Side-chain replacements in a minibinder against UPF0235 protein E3J40_04600

The target was UPF0235 protein E3J40_04600 from a Dehalococcoidia bacterium.

Target sequence: MEKEQVIVWVRVQPNASRNEVLGFKNGVLRVRIAAPPIKGKANQELIQYFSHILGIKKSTLTIAKGTTSKRKALGISGLTPDQVREQLAKLAMPKKGRPPV

Starting binder sequence: ESERLGRAAVRLYRASVRAGMSVRRARSLRRAVLRAAARGDLRLARRYTGDFWFALEQVVFRNPAAEELYRELQAEVDADQ

A model of the two together, with the target as the first chain:
């Protein structure tokens, strides 16, 4: 019972043209998902997307809460909370081509 | 923005303790935000604020009774532009 899953609250915008992490607002990670909001298709795409960008197996990702809601708790196994926080913080940073001053 | 982040840290502290986070941990997280904000290091203060939110979320997930408290906190912080 030492390590369970790490929780990330996400708000999913379905029907997007591409998968994209938009950033955090007040603890919730906003994400665009290139899938319709139909019967688990958006959930499947969300899991595949996060498996890819985090470099972990889909089997370590679950939708712990909010299966039918745009606001979902994504459960992540096999990483520590610090590891998850670090990776998500990097992904949520705007990668704008704003030149350095 | 420094004052807004300071107010957010206080609100996060209150909500975290009420949600069941240990006072010691909540105080440490709050202190990190407040110290960075006081130095004018807004990038670091925002990062530590995110760390505080993340820690609270782990607690709230394991305490369903705190979900309404969490939503109220989000609304309060949103209202404090």
């Amino acid at each position: 019972m030492e390590k369970e899953q790490v929780i990330v609250w996400v708000r999913v915008q379905p029907n997007a043209s591409r998968n994209e992490v938009l950033g955090f607002k007040n603890g919730v990670l906003r994400v665009r998902i290139a899938a319709p909001p139909i019967k688990g298709k958006a959930n499947q795409e969300l899991i595949q997307y996060f498996s890819h960008i985090l470099g972990i197996k889909k089997s370590t990702l679950t939708i712990a809460k909010g299966t039918t809601s745009k606001r979902k708790a994504l459960g992540i196994s096999g990483l520590t909370p610090d590891q998850v926080r670090e990776q998500l913080a990097k992904l949520a940073m705007p990668k704008k081509g704003r030149p350095p001053v | 923005e420094s004052e807004r982040l300071g107010r957010a840290a206080v609100r996060l502290y209150r909500a975290s303790v009420r949600a069941g986070m240990s006072v010691r941990r909540a105080r440490s997280l709050r202190r990190a935000v407040l110290r960075a904000a006081a130095r004018g290091d807004l990038r670091l203060a925002r990062r530590y604020t995110g760390d505080f939110w993340f820690a609270l979320e782990q607690v709230v997930f394991r305490n369903p009774a705190a979900e309404e408290l969490y939503r109220e906190l989000q609304a309060e912080v949103d209202a404090d532009q």

All structures and changes in binding described here were computed from predicted complexes rather than measured.

1. In silico, the D78H variant's affinity fell far below that of the starting design, which remained the working design. D78, in binder helix 4, had only grazed target K25 and N26, yet with histidine the binder could not be placed reliably. A negative charge near the lysine may have mattered more than the light contact suggested.

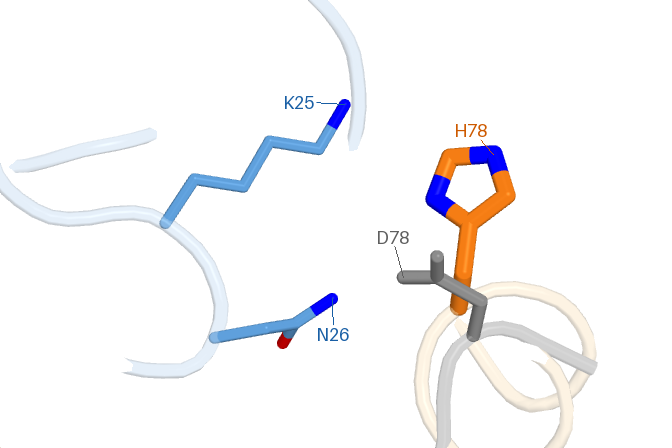
D78H beside target K25 and N26, with the old side chain in gray, the new one in orange and target residues in blue. Here and below, any dashes link polar atoms that lie close in one sampled model; the text counts only contacts that most of the models share.

2. Variant R39N behaved in the model much like the working design and was not kept. Neither arginine nor asparagine at this helix 2 position made lasting contact with the target, which probably explained the tolerance.

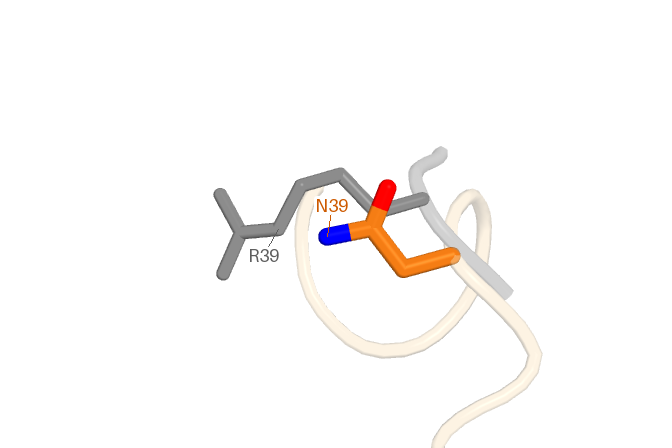
R39N, with no target residue near enough to draw.

3. The binder with F54E+Y70W was a far weaker predicted hit and was discarded. F54 in helix 3 had nestled among target V6, P81, V84 and R85, while Y70 in helix 4 lay against target W9. The variant had no dependable binding mode. Putting a carboxylate into a largely nonpolar pocket was a plausible cause, although the larger ring at position 70 could also have contributed.

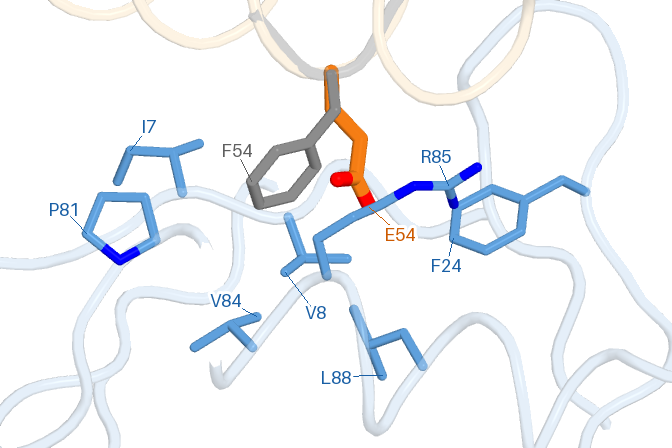
F54E, overlaid on the earlier design's pose, with target I7, V8, F24, P81, V84, R85 and L88.

4. The prediction for W53Q was a large loss of affinity, and it was dropped. The helix 3 tryptophan had covered the target loop at N26 and G27, and with glutamine the binder's placement became uncertain. Glycine leaves its backbone accessible to a flat ring, a fit that flexible glutamine probably could not reproduce.

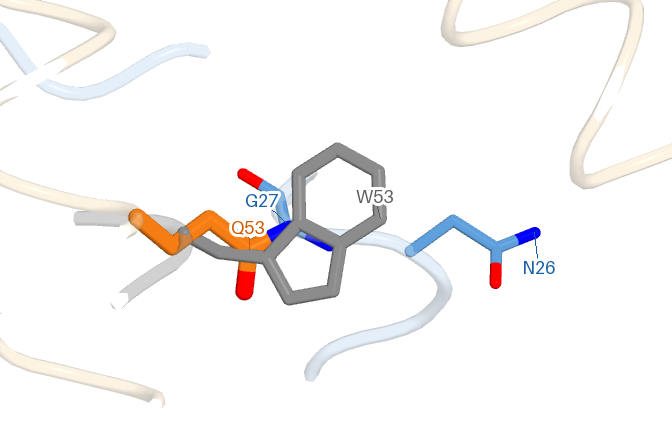
W53Q beside target N26 and G27.

5. With Q58L in place, the binder was predicted to hold the target far more loosely, so glutamine stayed. Q58 in helix 3 had rested against target I7 and hydrogen-bonded to its backbone. A leucine side chain cannot make that bond, which may explain why no convincing complex emerged.

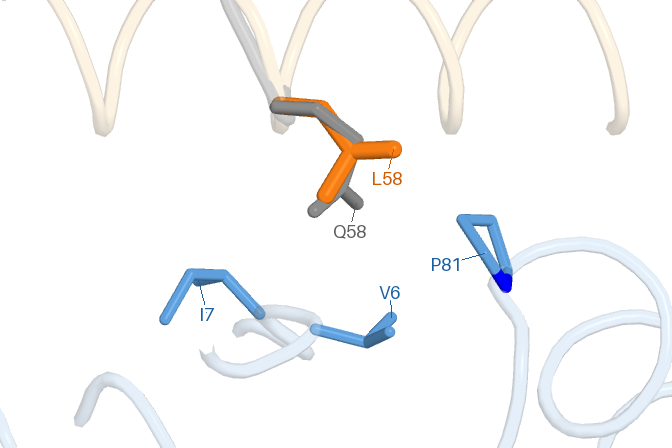
Q58L, overlaid on the earlier design's pose, with target V6, I7 and P81.

6. The computed affinity of Q58N also declined steeply relative to the working design, and it was rejected. Asparagine kept the amide but was one methylene shorter, and the binder again lacked a reliable position. Bonding to the backbone of target I7 apparently required reach as well as polarity.

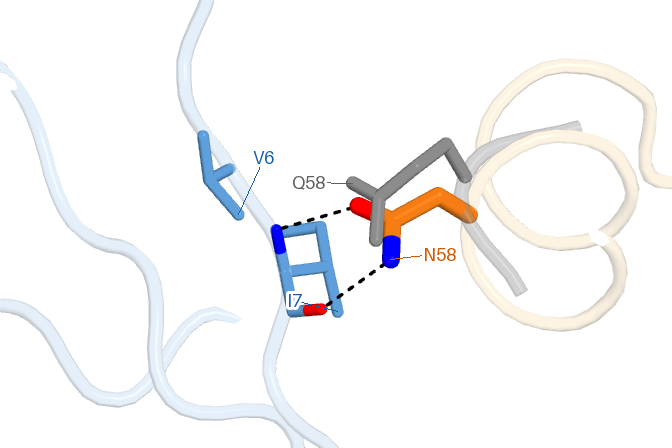
Q58N beside target V6 and I7.

7. Variant G50L+Y70F behaved as an improved binder in the model and became the working design. G50 in helix 3 had scarcely reached target R85, whereas leucine packed against target F24 and L88. In helix 4, Y70 had leaned on target W9, whereas phenylalanine only brushed target W9 and R71. Binder D51 and W53 also gained packing against target R85 and F24, respectively. Burial of more nonpolar surface was a reasonable explanation, but neither replacement was tested alone.

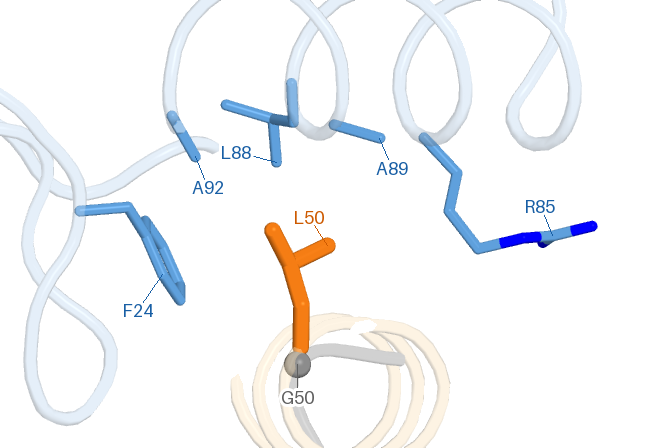
G50L with target F24, R85, L88, A89 and A92.

8. The binder with E57Y was a weaker predicted hit than the working design and was set aside. Both side chains at this helix 3 position lay against target W9 and G27. Binder F70 gained packing with W9, but binder F61 lost target A73, and binder D78 lost a salt bridge it had by then formed with target K25. The bulky ring may have nudged neighboring contacts out of position.

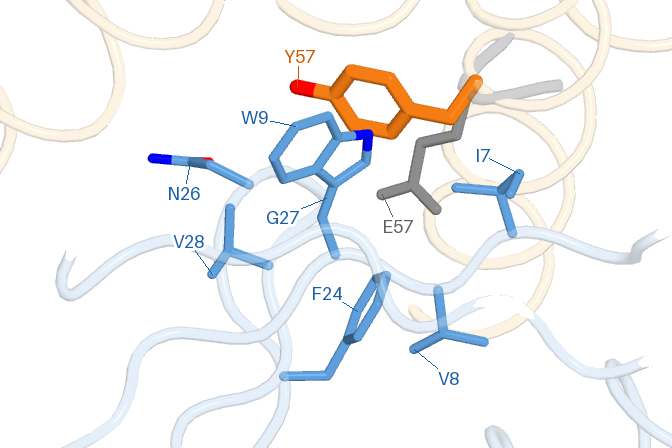
E57Y with target I7, V8, W9, F24, N26, G27 and V28.

9. For D78E, the prediction suggested no real difference in affinity, and aspartate was retained. The longer helix 4 side chain exchanged the salt bridge to target K25 for a hydrogen bond to target N26. Together with D78H, this suggested that either acid suited the position.

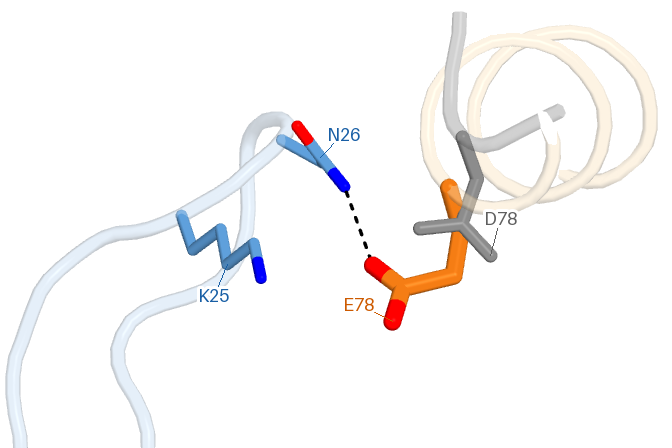
D78E beside target K25 and N26.

10. Once F54Y was introduced, the modelled binder bound far more loosely, so phenylalanine stayed. Tyrosine preserved packing with target V6, V84, R85 and L88, and hydrogen-bonded to the backbone of target P81 instead of packing against that residue. Binder F61 gained a backbone hydrogen bond to target K65 and binder F70 settled against target W9, but binder R62 lost its bond to the backbone of target Q5. These contacts did not readily explain so large a loss; burying a hydroxyl in the nonpolar pocket may have been costly.

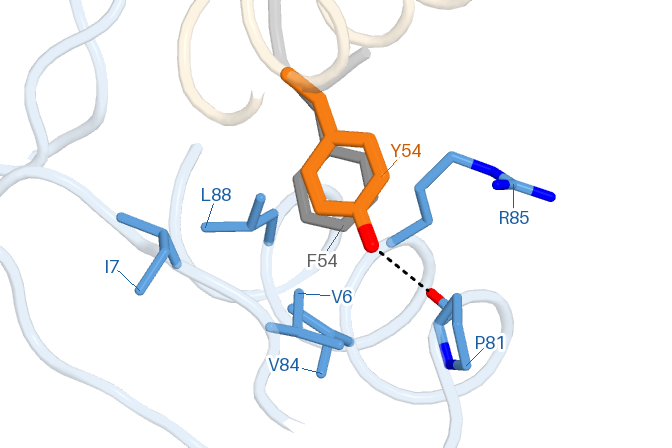
F54Y with target V6, I7, P81, V84, R85 and L88.

11. In silico, affinity declined with Q81L, which was not carried forward. The binder's terminal glutamine had skimmed target K25 and N26, and leucine skimmed only K25. Binder F70 and D78 gained contacts with target W9 and N26, while binder F61 and R62 lost theirs with target A73 and Q5. The slight local change offered no clear explanation.

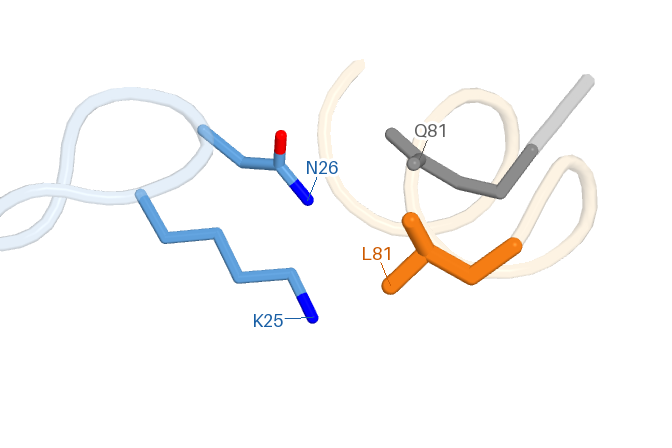
Q81L beside target K25 and N26.

12. Variant A55D behaved as a better predicted binder and became the working design. Alanine in helix 3 had made no persistent contact, whereas aspartate formed a salt bridge with target R85. Binder R25 replaced binder R47 as the like charge near R85, binder D78 gained a hydrogen bond to target N26, and binder F61 lost target A73. The gain plausibly came from complementing the positive charge at the rim of the nonpolar pocket.

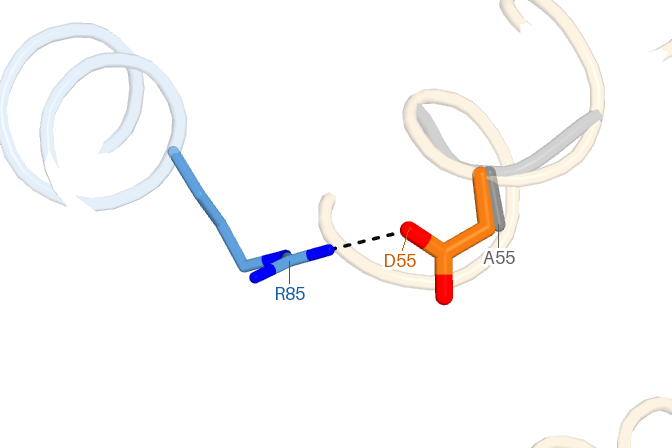
A55D beside target R85.

13. The binder with F52H was a much weaker hit in the model and was discarded. F52 in helix 3 had not consistently touched the target, yet histidine left no trustworthy bound arrangement. Interface contacts did not explain this; the phenylalanine may have supported the binder's own fold.

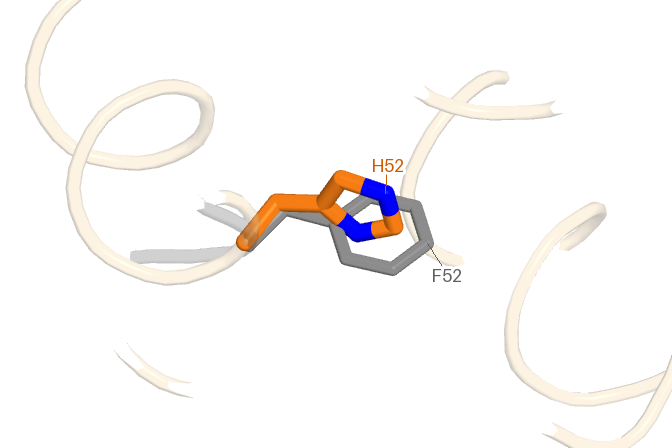
F52H, with no target residue near enough to draw.

14. The computed verdict on R25M+F61M was a large loss of affinity, and neither replacement was kept. R25M in helix 2 removed a positive charge near target R85, ordinarily a welcome change. In helix 3, F61 had packed against target I7, A64 and K65, and methionine kept only I7 and K65. The salt bridge from binder D78 to target K25 also disappeared. Losing the ring's broad face may have hurt, but the two replacements could not be judged separately.

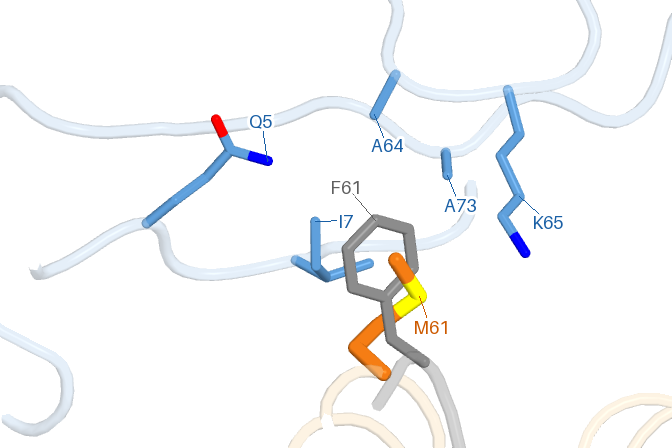
F61M with target Q5, I7, A64, K65 and A73.

15. With E57G in place, the binder was predicted to bind more tightly, and this became the working design. Glutamate had lain against target W9 and G27, whereas glycine hydrogen-bonded to W9 through its backbone. Binder L50, F54 and F61 gained packing with target A89, L88 and W9, respectively. Binder W53 lost target F24, and binder R71 no longer lay near the like charge of target R71. Removing the side chain probably let helix 3 sit closer, consistent with the setback from tyrosine.

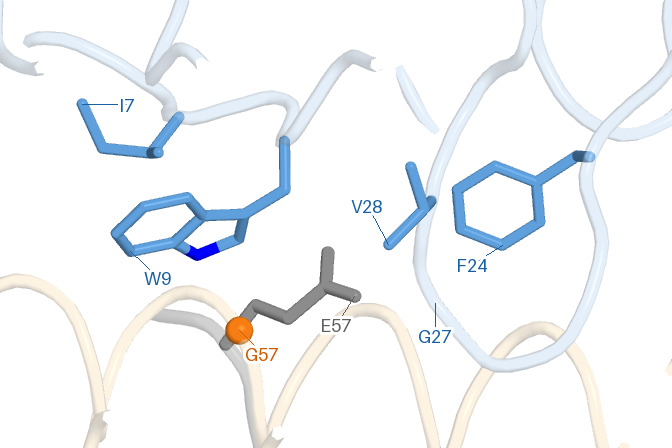
E57G with target I7, W9, F24, G27 and V28.

16. The computed affinity of W53E dropped far below that of the working design, and tryptophan stayed. Glutamate still touched target N26 and G27, adding packing with target F24 and a hydrogen bond to the N26 backbone. Binder Q74 reached target V28, and binder D78 switched its salt bridge from target K25 to target R11. The added contacts gave little warning of the loss, but with W53Q the result suggested a need for the broad indole surface.

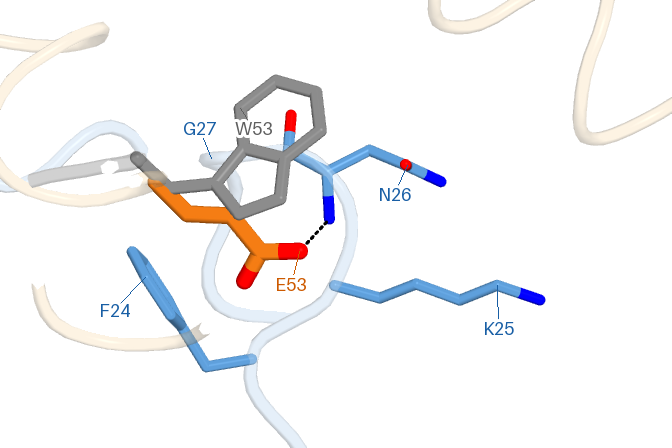
W53E with target F24, K25, N26 and G27.

17. The prediction for Q58H was essentially unchanged affinity, so the working design kept glutamine. Histidine preserved both the packing against target I7 and the hydrogen bond to its backbone, apparently combining the polarity that leucine lacked with the reach that asparagine lacked. The salt bridge from binder D55 to target R85 vanished without a net penalty, a caution against resting an explanation on a single contact.

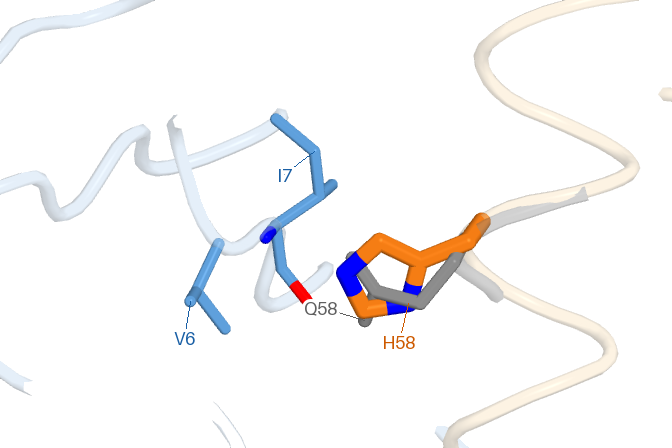
Q58H beside target V6 and I7.

The best design overall carried G50L+A55D+E57G+Y70F and was predicted, with a confidently modelled interface, to bind far better than the starting design.

Final binder sequence: ESERLGRAAVRLYRASVRAGMSVRRARSLRRAVLRAAARGDLRLARRYTLDFWFDLGQVVFRNPAAEELFRELQAEVDADQ

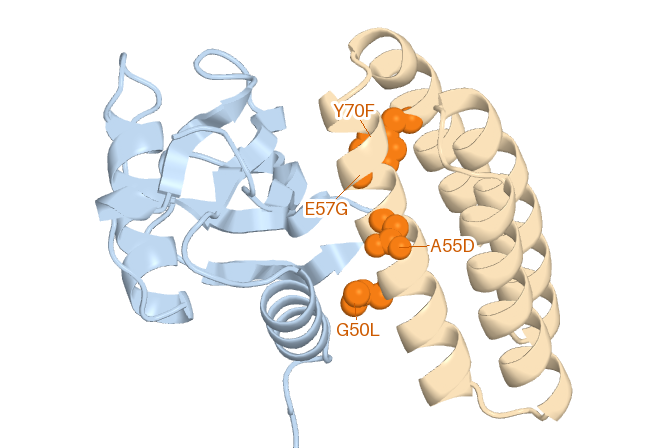
The final complex, with the target in pale blue, the binder in pale orange and side chains that differ from the start as orange spheres.

For this target, the predictions favored an interface carried by binder helix 3. They preferred tryptophan at 53 over the target's N26–G27 loop, phenylalanine at 54 in the pocket around target V6, V84 and L88, and aspartate at 55 beside target R85. They also favored glycine at 57 against target W9, and glutamine or histidine at 58 to reach the backbone of target I7. In helix 4, either acid served at 78, near target K25 and N26. Leucine at binder position 50 and phenylalanines at 61 and 70 belonged to the favored design, although their support came only from paired replacements.

Within the binder, the predictions argued against small polar or charged substitutes at 53, added polarity at 54, bulk at 57, a short or nonpolar side chain at 58, histidine at 52 or 78, and leucine at 81.